# Designing a nanobody against the flagellar export chaperone FliS

The target, bacterial FliS: MKVAPNFSTYRVMDAACSTPQLVLMLCDGAIRYTREAADHMHHNRWTEKGQAIESAIECIGELRKTLNLSESSEIVRQLDNTYSFLSTKLTIGNAKRDISQLHQVADALAQIRTGWAELFERLKAQGALPTAEFAALAR

The starting nanobody, numbered sequentially along its chain: EVQLVESGGGLVQAGGSLGLSCSASGLTLSLNFVGWYRQAPGKQREFVARINIPGNTKYADTVKGRFTISRDNAKNTVYLQMNSLKPEDTAVYYCSSQAFGRPPYWGQGTLVTVSS

Backbone model:
């Protein structure tokens, strides 16, 4: 019986119920807003910081909605747990004015973005994505 | 270059304790799904314990209550504390680290022998 996560390139379409372009754009937004919040915090721009934090949390919330939770895959559940953790870490880092925590969240999101991008490229290489849809995403 | 290096294996009597370490270079363990697995001669590799990115732990039923996985982010190291060891715990223990969407990295393994 397997109790550990088993990441499989065959399961990307089962893991996400949104287009690859939307997933990657949401990751990029979450990363950018988190880094903007860190910059605003460093320069004591508190209103702008708060707005950037809200936007980052919203992007993470949208990323959670892209997950196909009807699949009981351990991978999907663990990624959802990670998104929830990162949102909490943003809230705490914001409240404590802890720039290092914001950078840790951005780094984690960047690694997740890389994972999604690699999965989508493997699906493209295997012919699992329709050619027309993939061509639109590549543009 | 990514490397995972397990250490701490050895010979121990039943009922004893042993602590394993998994040190990483070229990756950040706190950004990965990290686990311990073991393989006894002639058997399939089996799950022992894991710690996820938030820090939540999970254990195989056969080790629950006896083994503890932990992580030290500053040292980029994951530990497996093994208490109340039994002869059936004899195996090569492997550390594994896996980022979302990518294949896992494996260490070379460290042998644990539990004698009666």
């Amino acid at each position: 019986m397997k109790v550990a996560p088993n990441f499989s390139t065959y399961r990307v379409m089962d893991a996400a119920c949104s287009t690859p372009q939307l997933v990657l754009m949401l990751c990029d937004g979450a990363i950018r807003y988190t880094r903007e919040a860190a910059d605003h915090m460093h320069h004591n721009r508190w209103t702008e910081k708060g707005q950037a934090i809200e936007s980052a949390i919203e992007c993470i919330g949208e990323l959670r909605k892209t997950l196909n939770l009807s699949e009981s895959s351990e991978i999907v559940r663990q990624l959802d747990n990670t998104y929830s953790f990162l949102s909490t870490k943003l809230t705490i880092g914001n409240a404590k004015r802890d720039i290092s925590q914001l950078h840790q969240v951005a780094d984690a999101l960047a690694q997740i973005r890389t994972g999604w991008a690699e999965l989508f490229e493997r699906l493209k290489a295997q012919g699992a994505l329709p050619t027309a849809e993939f061509a639109a995403l590549a543009r | 270059e990514v490397q995972l290096v397990e250490s701490g294996g050895g010979l121990v009597q039943a009922g004893g304790s042993l602590g394993l370490s998994c040190s990483a270079s070229g990756l950040t363990l706190s950004l990965n799904f990290v686990g311990w697995y073991r393989q006894a001669p002639g058997k399939q590799r089996e799950f022992v314990a894991r710690i996820n990115i938030p820090g939540n732990t999970k254990y195989a039923d056969t080790v629950k209550g006896r083994f503890t996985i932990s992580r030290d982010n500053a040292k980029n190291t994951v530990y497996l504390q093994m208490n109340s060891l039994k002869p059936e715990d004899t195996a090569v223990y492997y550390c594994s680290s896996q980022a979302f969407g990518r294949p896992p990295y494996w260490g070379q393994g460290t042998l644990v022998t539990v004698s009666s």

Every structure and binding effect described here is predicted by computation, not measured.

## Phe100→Tyr

The binder's Phe100, in CDR3, rests against the target's Leu79, Ile112, Gly115 and Trp116. Does tyrosine improve on the parent sequence, the best design so far?

No, it is predicted to be a large step backward, with no reliable binding arrangement. The added hydroxyl may be hard to bury among these greasy neighbors.

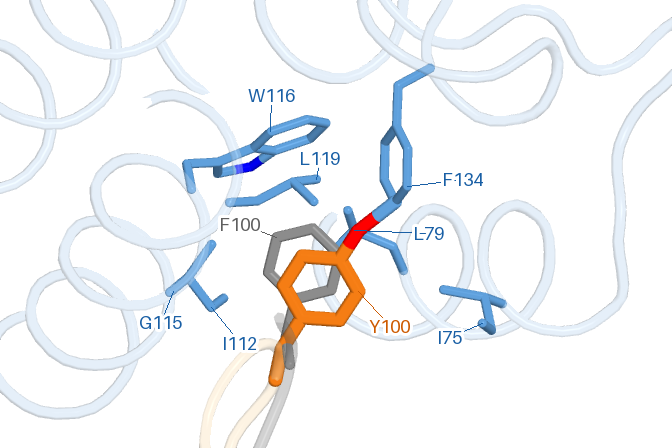
Phe100→Tyr near target Leu79, Ile112 and Trp116, with the old side chain gray, the new one orange and target residues blue. Each close-up shows one of several predicted models, with close polar atoms joined by dashes; the text goes by what most predictions agree on, which may be fewer bonds.

## Gly101→Asn

Next in CDR3, Gly101 hydrogen-bonds through its backbone to the target's Arg122. How does an asparagine mutant bind by comparison?

Far more weakly, the prediction says. Its placement is uncertain, so we can only suspect that a polar amide suits this spot poorly.

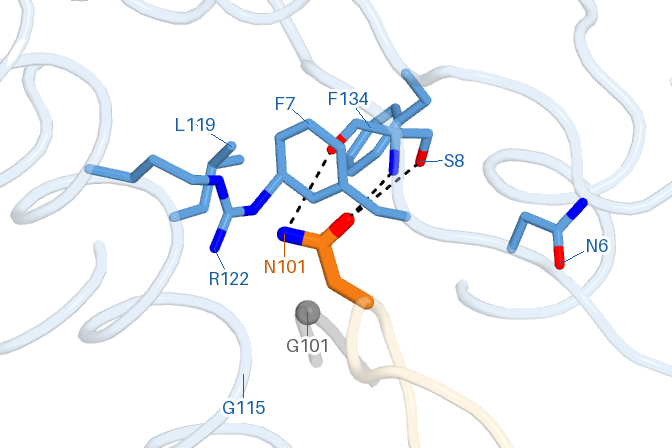
Gly101→Asn near target Phe7, Leu119 and Arg122.

## Phe100→Leu

Return to the binder's Phe100 and its contacts with target Leu79, Ile112, Gly115 and Trp116. Does leucine affect binding?

It seems to: predicted binding weakens sharply, and no dependable pose emerges. Leucine is hydrophobic too, so the ring's size and flat shape probably matter.

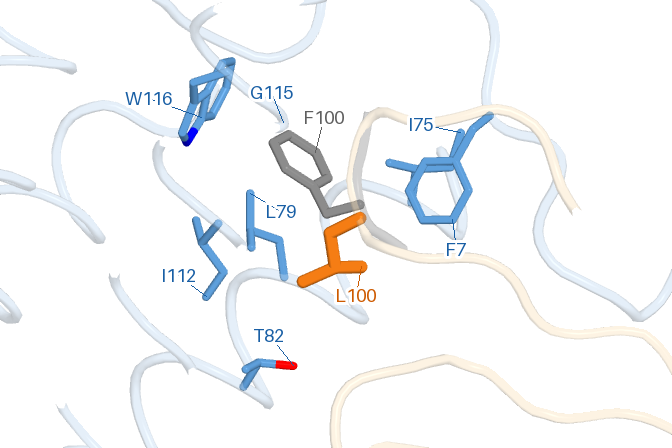
Phe100→Leu, laid onto the earlier design's pose, near target Leu79, Ile112 and Trp116.

## Gly101→Thr

Now threonine replaces the binder's Gly101, whose backbone bonds to target Arg122. Does this mutant lose affinity?

Yes, a great deal is expected to be lost, and the complex cannot be placed with confidence. Like asparagine, threonine may bring polarity where it is unwelcome.

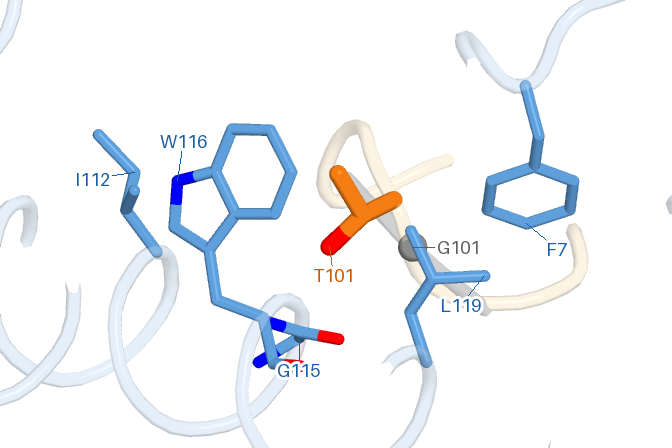
Gly101→Thr near target Gly115, Trp116 and Leu119.

## Phe33→Tyr + Arg50→Leu

Phe33 in CDR1 leans on the target's Gln78, while Arg50 in CDR2 forms a salt bridge with target Glu74. With both replaced, does the binder become less sticky?

No, it is modelled as stickier, and this mutant becomes the parent sequence. Tyr33 still meets Gln78, while Leu50 makes no lasting contact. The pose shifts: the binder's Lys58 takes over the bridge to Glu74, and its Leu31 stops packing against target Gln111. The new seating may explain the gain, but neither replacement can take the credit alone.

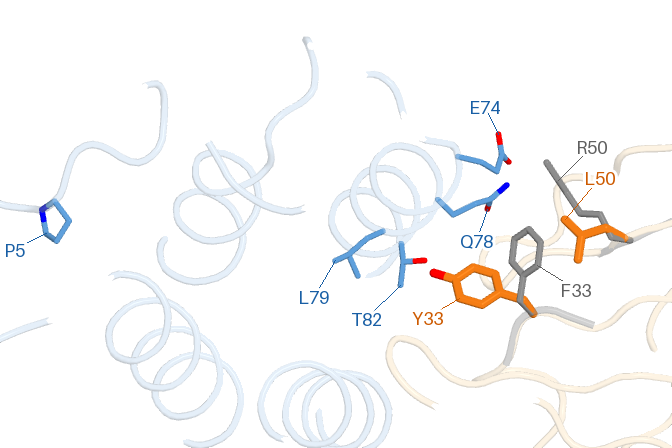
Phe33→Tyr + Arg50→Leu near target Glu74 and Gln78.

## Phe100→Tyr in the shifted pose

The binder's Phe100 now touches target Ile75, Leu79, Gly115, Trp116 and Leu119. Does tyrosine give better affinity in this setting?

No, computed affinity is much poorer, again without a trustworthy pose. The surroundings remain nonpolar and presumably offer the hydroxyl no partner.

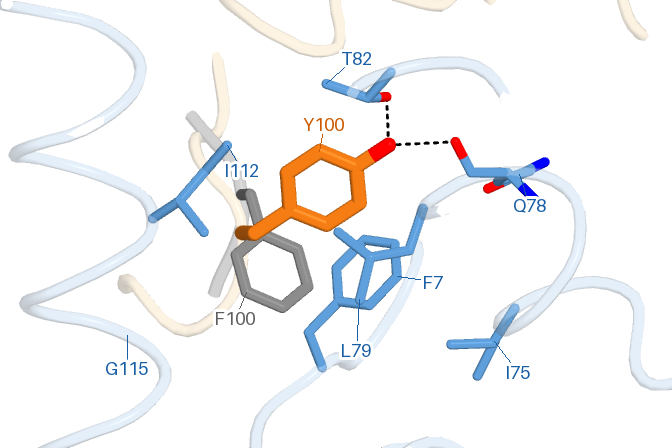
Phe100→Tyr near target Ile75, Leu79 and Gly115.

## Gly101→Phe

In the current parent sequence, Gly101 only grazes the target's Gly115 and Glu118. Is phenylalanine an improvement?

Yes, a predicted improvement, and it is carried forward. Phe101 packs against target Ala15, Ile75, Leu79, Gly115, Trp116 and Leu119, while its backbone hydrogen-bonds to Arg122 and to the backbone of Phe7. The binder's Phe100 leaves Gly115 and Trp116 and picks up Gln78, and binder Tyr33 and Asn56 gain hydrogen bonds to target Gln78 and Asn81, respectively.

The new ring probably fills a hydrophobic pocket that asparagine and threonine could not satisfy. Their failure evidently did not mean that glycine was required.

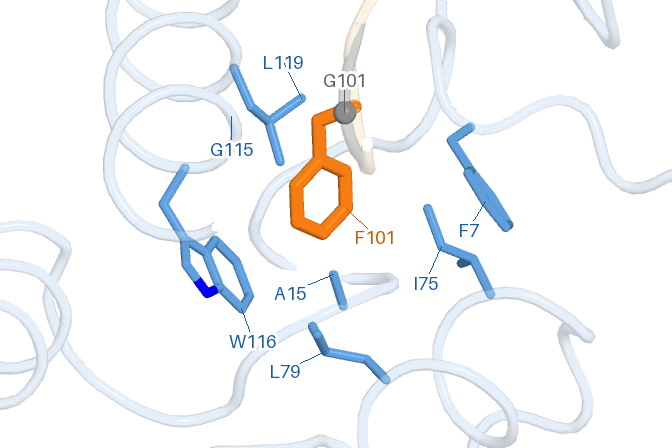
Gly101→Phe, with the old binder laid onto the new pose, near target Phe7, Leu79, Trp116 and Leu119.

## Phe100→Gln + Phe101→Ile

The binder's Phe100 now contacts target Phe7, Ile75, Gln78, Leu79 and Thr82, and its Phe101 occupies the pocket by Trp116. How does a mutant with glutamine and isoleucine here bind?

It is predicted to bind far more weakly, with no settled pose. Removing both rings likely strips away much of the hydrophobic contact, though we cannot divide the blame.

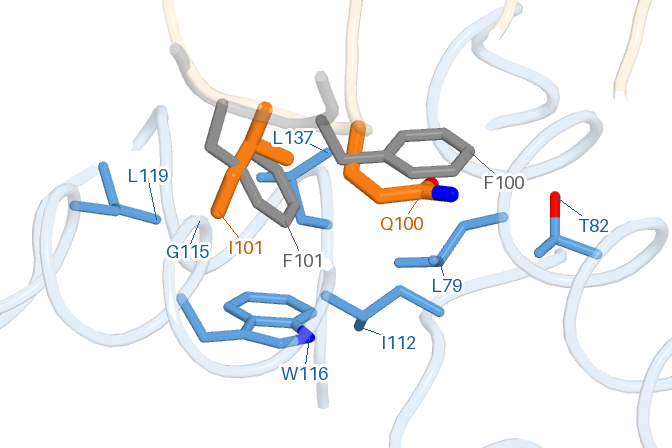
Phe100→Gln + Phe101→Ile near target Leu79, Ile112 and Trp116.

## Tyr33→Phe

The binder's Tyr33 lies against target Phe7 and Gln78 and hydrogen-bonds to the latter. Does removing its hydroxyl affect binding?

It seems to: modelled binding improves, giving a new parent sequence. Phe33 keeps both packing contacts without the hydrogen bond. Perhaps that bond never repaid the cost of taking the hydroxyl out of water, though the contacts alone do not explain the gain.

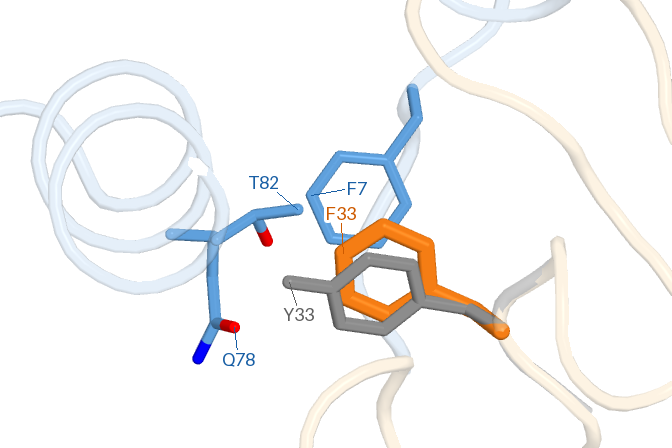
Tyr33→Phe near target Phe7, Gln78 and Thr82.

## Phe101→Asn

The binder's Phe101 sits among target Ile75, Leu79, Gly115, Trp116 and Leu119. Does asparagine cost affinity?

Yes, the predicted loss is large, and the pose becomes unreliable. Asparagine could in principle make the same backbone bonds, which suggests that the ring's packing is what counts.

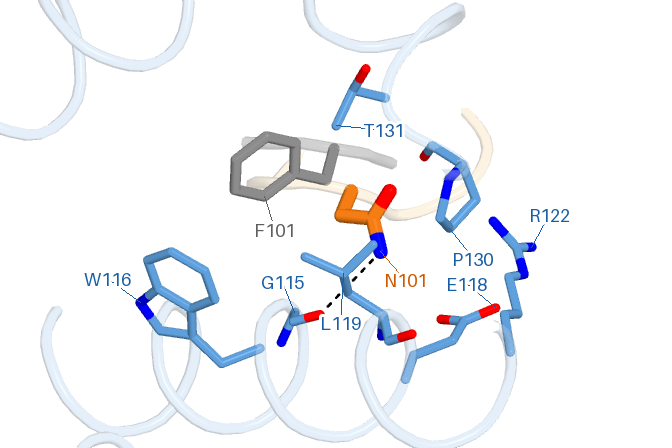
Phe101→Asn near target Trp116, Leu119 and Arg122.

## Arg102→Ile

Arg102 in CDR3 lies along target Thr114, Gly115 and Glu118, forming a salt bridge with the glutamate. Is the binder less sticky with isoleucine?

No, it is computed to be about equally sticky, and the parent sequence keeps arginine. Ile102 still touches Gly115 and Glu118. The lost bridge apparently contributes little overall, as is common where water competes for the charges.

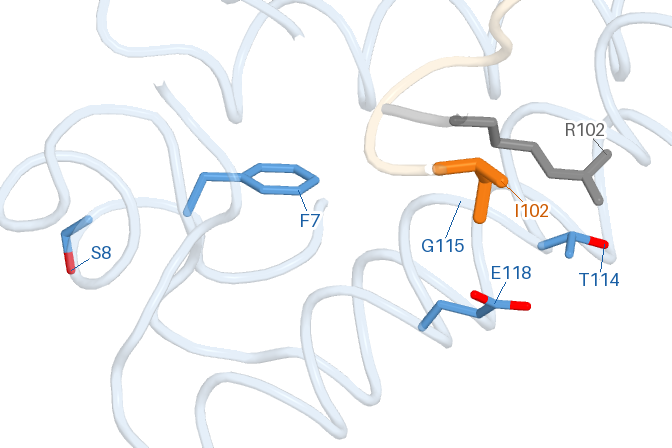
Arg102→Ile near target Thr114, Gly115 and Glu118.

## Phe33→Ala + Phe101→Tyr

The binder's Phe33 touches target Phe7 and Gln78, and its Phe101 reaches Trp116 and Leu119. Do alanine and tyrosine, respectively, give better affinity?

No, expected affinity is far poorer, and no convincing complex forms. Alanine gives up a ring's packing, while tyrosine may push a hydroxyl into the greasy pocket. Either could be responsible.

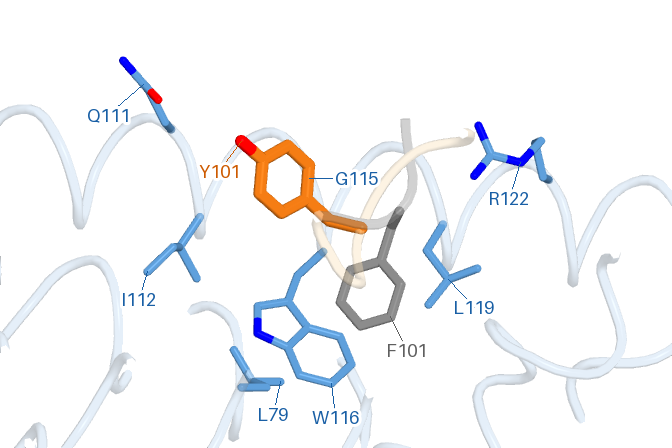
The Phe101→Tyr replacement near target Leu79, Trp116 and Leu119.

## Phe101→Met + Arg102→Ser

Here the binder trades both its ring beside target Trp116 and its arginine paired with Glu118. Is this mutant an improvement?

No, the prediction is a major step backward, with the pose in doubt. Since isoleucine is tolerated at 102, suspicion falls on flexible methionine as a substitute for the ring, but serine's effect is not tested separately.

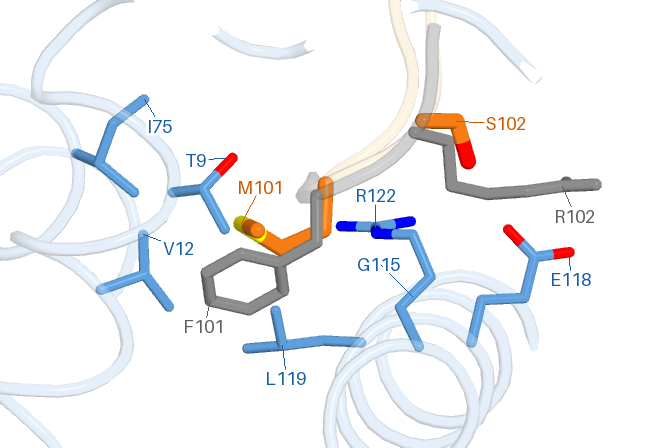
Phe101→Met + Arg102→Ser near target Glu118, Leu119 and Arg122.

## Ile53→Trp + Gly55→Asp

In CDR2, Ile53 rests on the target's Thr82, while Gly55 has no consistent contact. How does this double mutant compare with the parent sequence?

It is modelled as binding much more weakly, in no well-defined position. Tryptophan might crowd the target helix, or aspartate might disturb a turn that favors glycine.

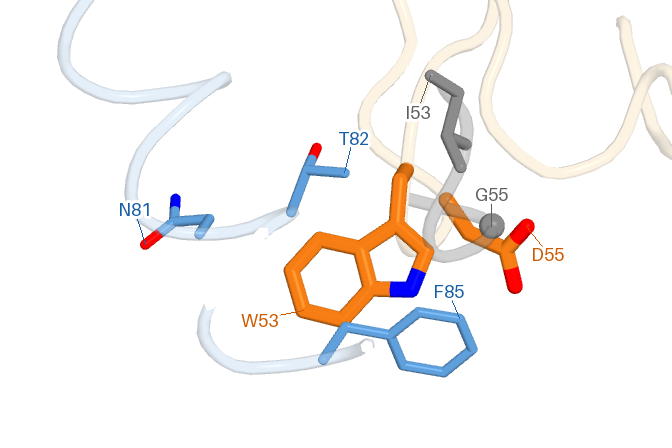
Ile53→Trp + Gly55→Asp near target Asn81, Thr82 and Phe85.

## Pro54→Phe

Pro54, also in CDR2, sits against the target's Phe85. Does putting an aromatic ring there affect binding?

It seems to: predicted binding falls steeply, leaving no credible pose. Proline's compact, rigid ring may hold the loop in a shape that phenylalanine cannot.

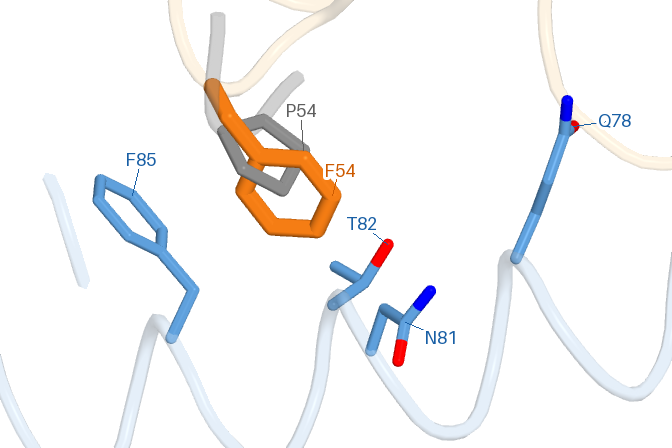
Pro54→Phe near target Asn81, Thr82 and Phe85.

## Pro54→Met

Suppose methionine instead replaces the binder's Pro54 against target Phe85. Is affinity lost?

Yes, predicted affinity drops, though less than with phenylalanine. Met54 touches Phe85 and also target Asn81, but the binder's Asn56 loses its hydrogen bond to Asn81. Both results fit a loop that depends on proline's shape.

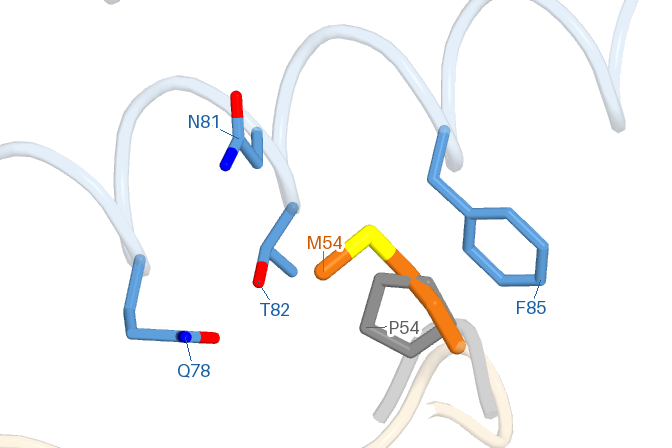
Pro54→Met near target Gln78, Asn81 and Phe85.

## Ile53→Trp

Now the binder's Ile53, against target Thr82, changes alone. Does tryptophan make the binder less sticky?

Yes, far less sticky by prediction, and its placement is unresolved. Tryptophan thus does heavy damage without Asp55, probably because it is too bulky for this spot.

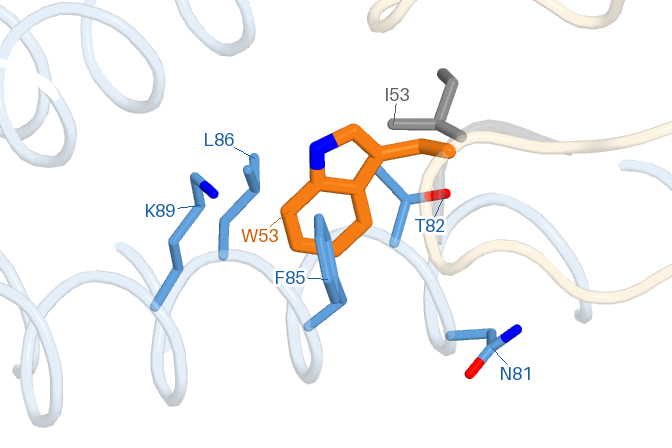
Ile53→Trp, laid onto the earlier design's pose, near target Thr82, Phe85 and Leu86.

## What FliS wants from a binder

The best design carries Arg50→Leu + Gly101→Phe, with position 33 back to phenylalanine. It is predicted to bind far better than the starting nanobody, through a confidently modelled interface.

Its sequence: EVQLVESGGGLVQAGGSLGLSCSASGLTLSLNFVGWYRQAPGKQREFVALINIPGNTKYADTVKGRFTISRDNAKNTVYLQMNSLKPEDTAVYYCSSQAFFRPPYWGQGTLVTVSS

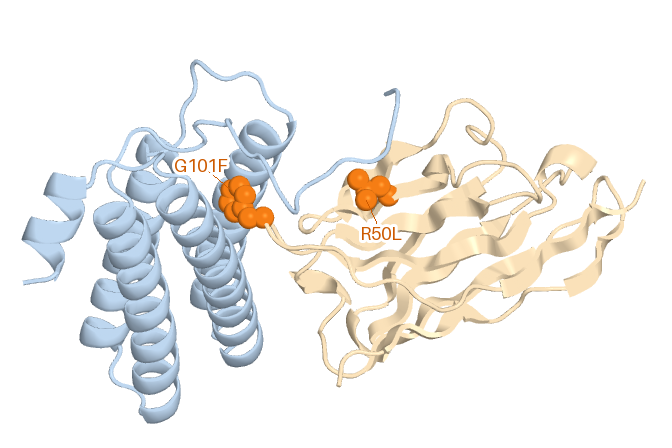
The final complex, with the target pale blue, the binder pale orange and side chains that differ from the start as orange spheres.

Above all, the predictions favor two adjacent phenylalanines in CDR3. Phe100 covers target Ile75, Gln78, Leu79 and Thr82, while Phe101 reaches Trp116 and Leu119 and makes backbone bonds to Phe7 and Arg122. At binder position 33, phenylalanine is preferred to tyrosine against target Phe7 and Gln78.

In CDR2, the models favor compact Ile53 and Pro54 against target Thr82 and Phe85. Binder Leu31 and Asn32 hydrogen-bond to target Gln111, Asn52 to Gln78 and Asn56 to Asn81, though none of these is varied. Salt bridges appear negotiable: position 102 accepts isoleucine, and Leu50 is retained without touching the target steadily.

The predictions argue against polar groups at 100 and 101, against giving up either ring, and against larger side chains at 53 and 54.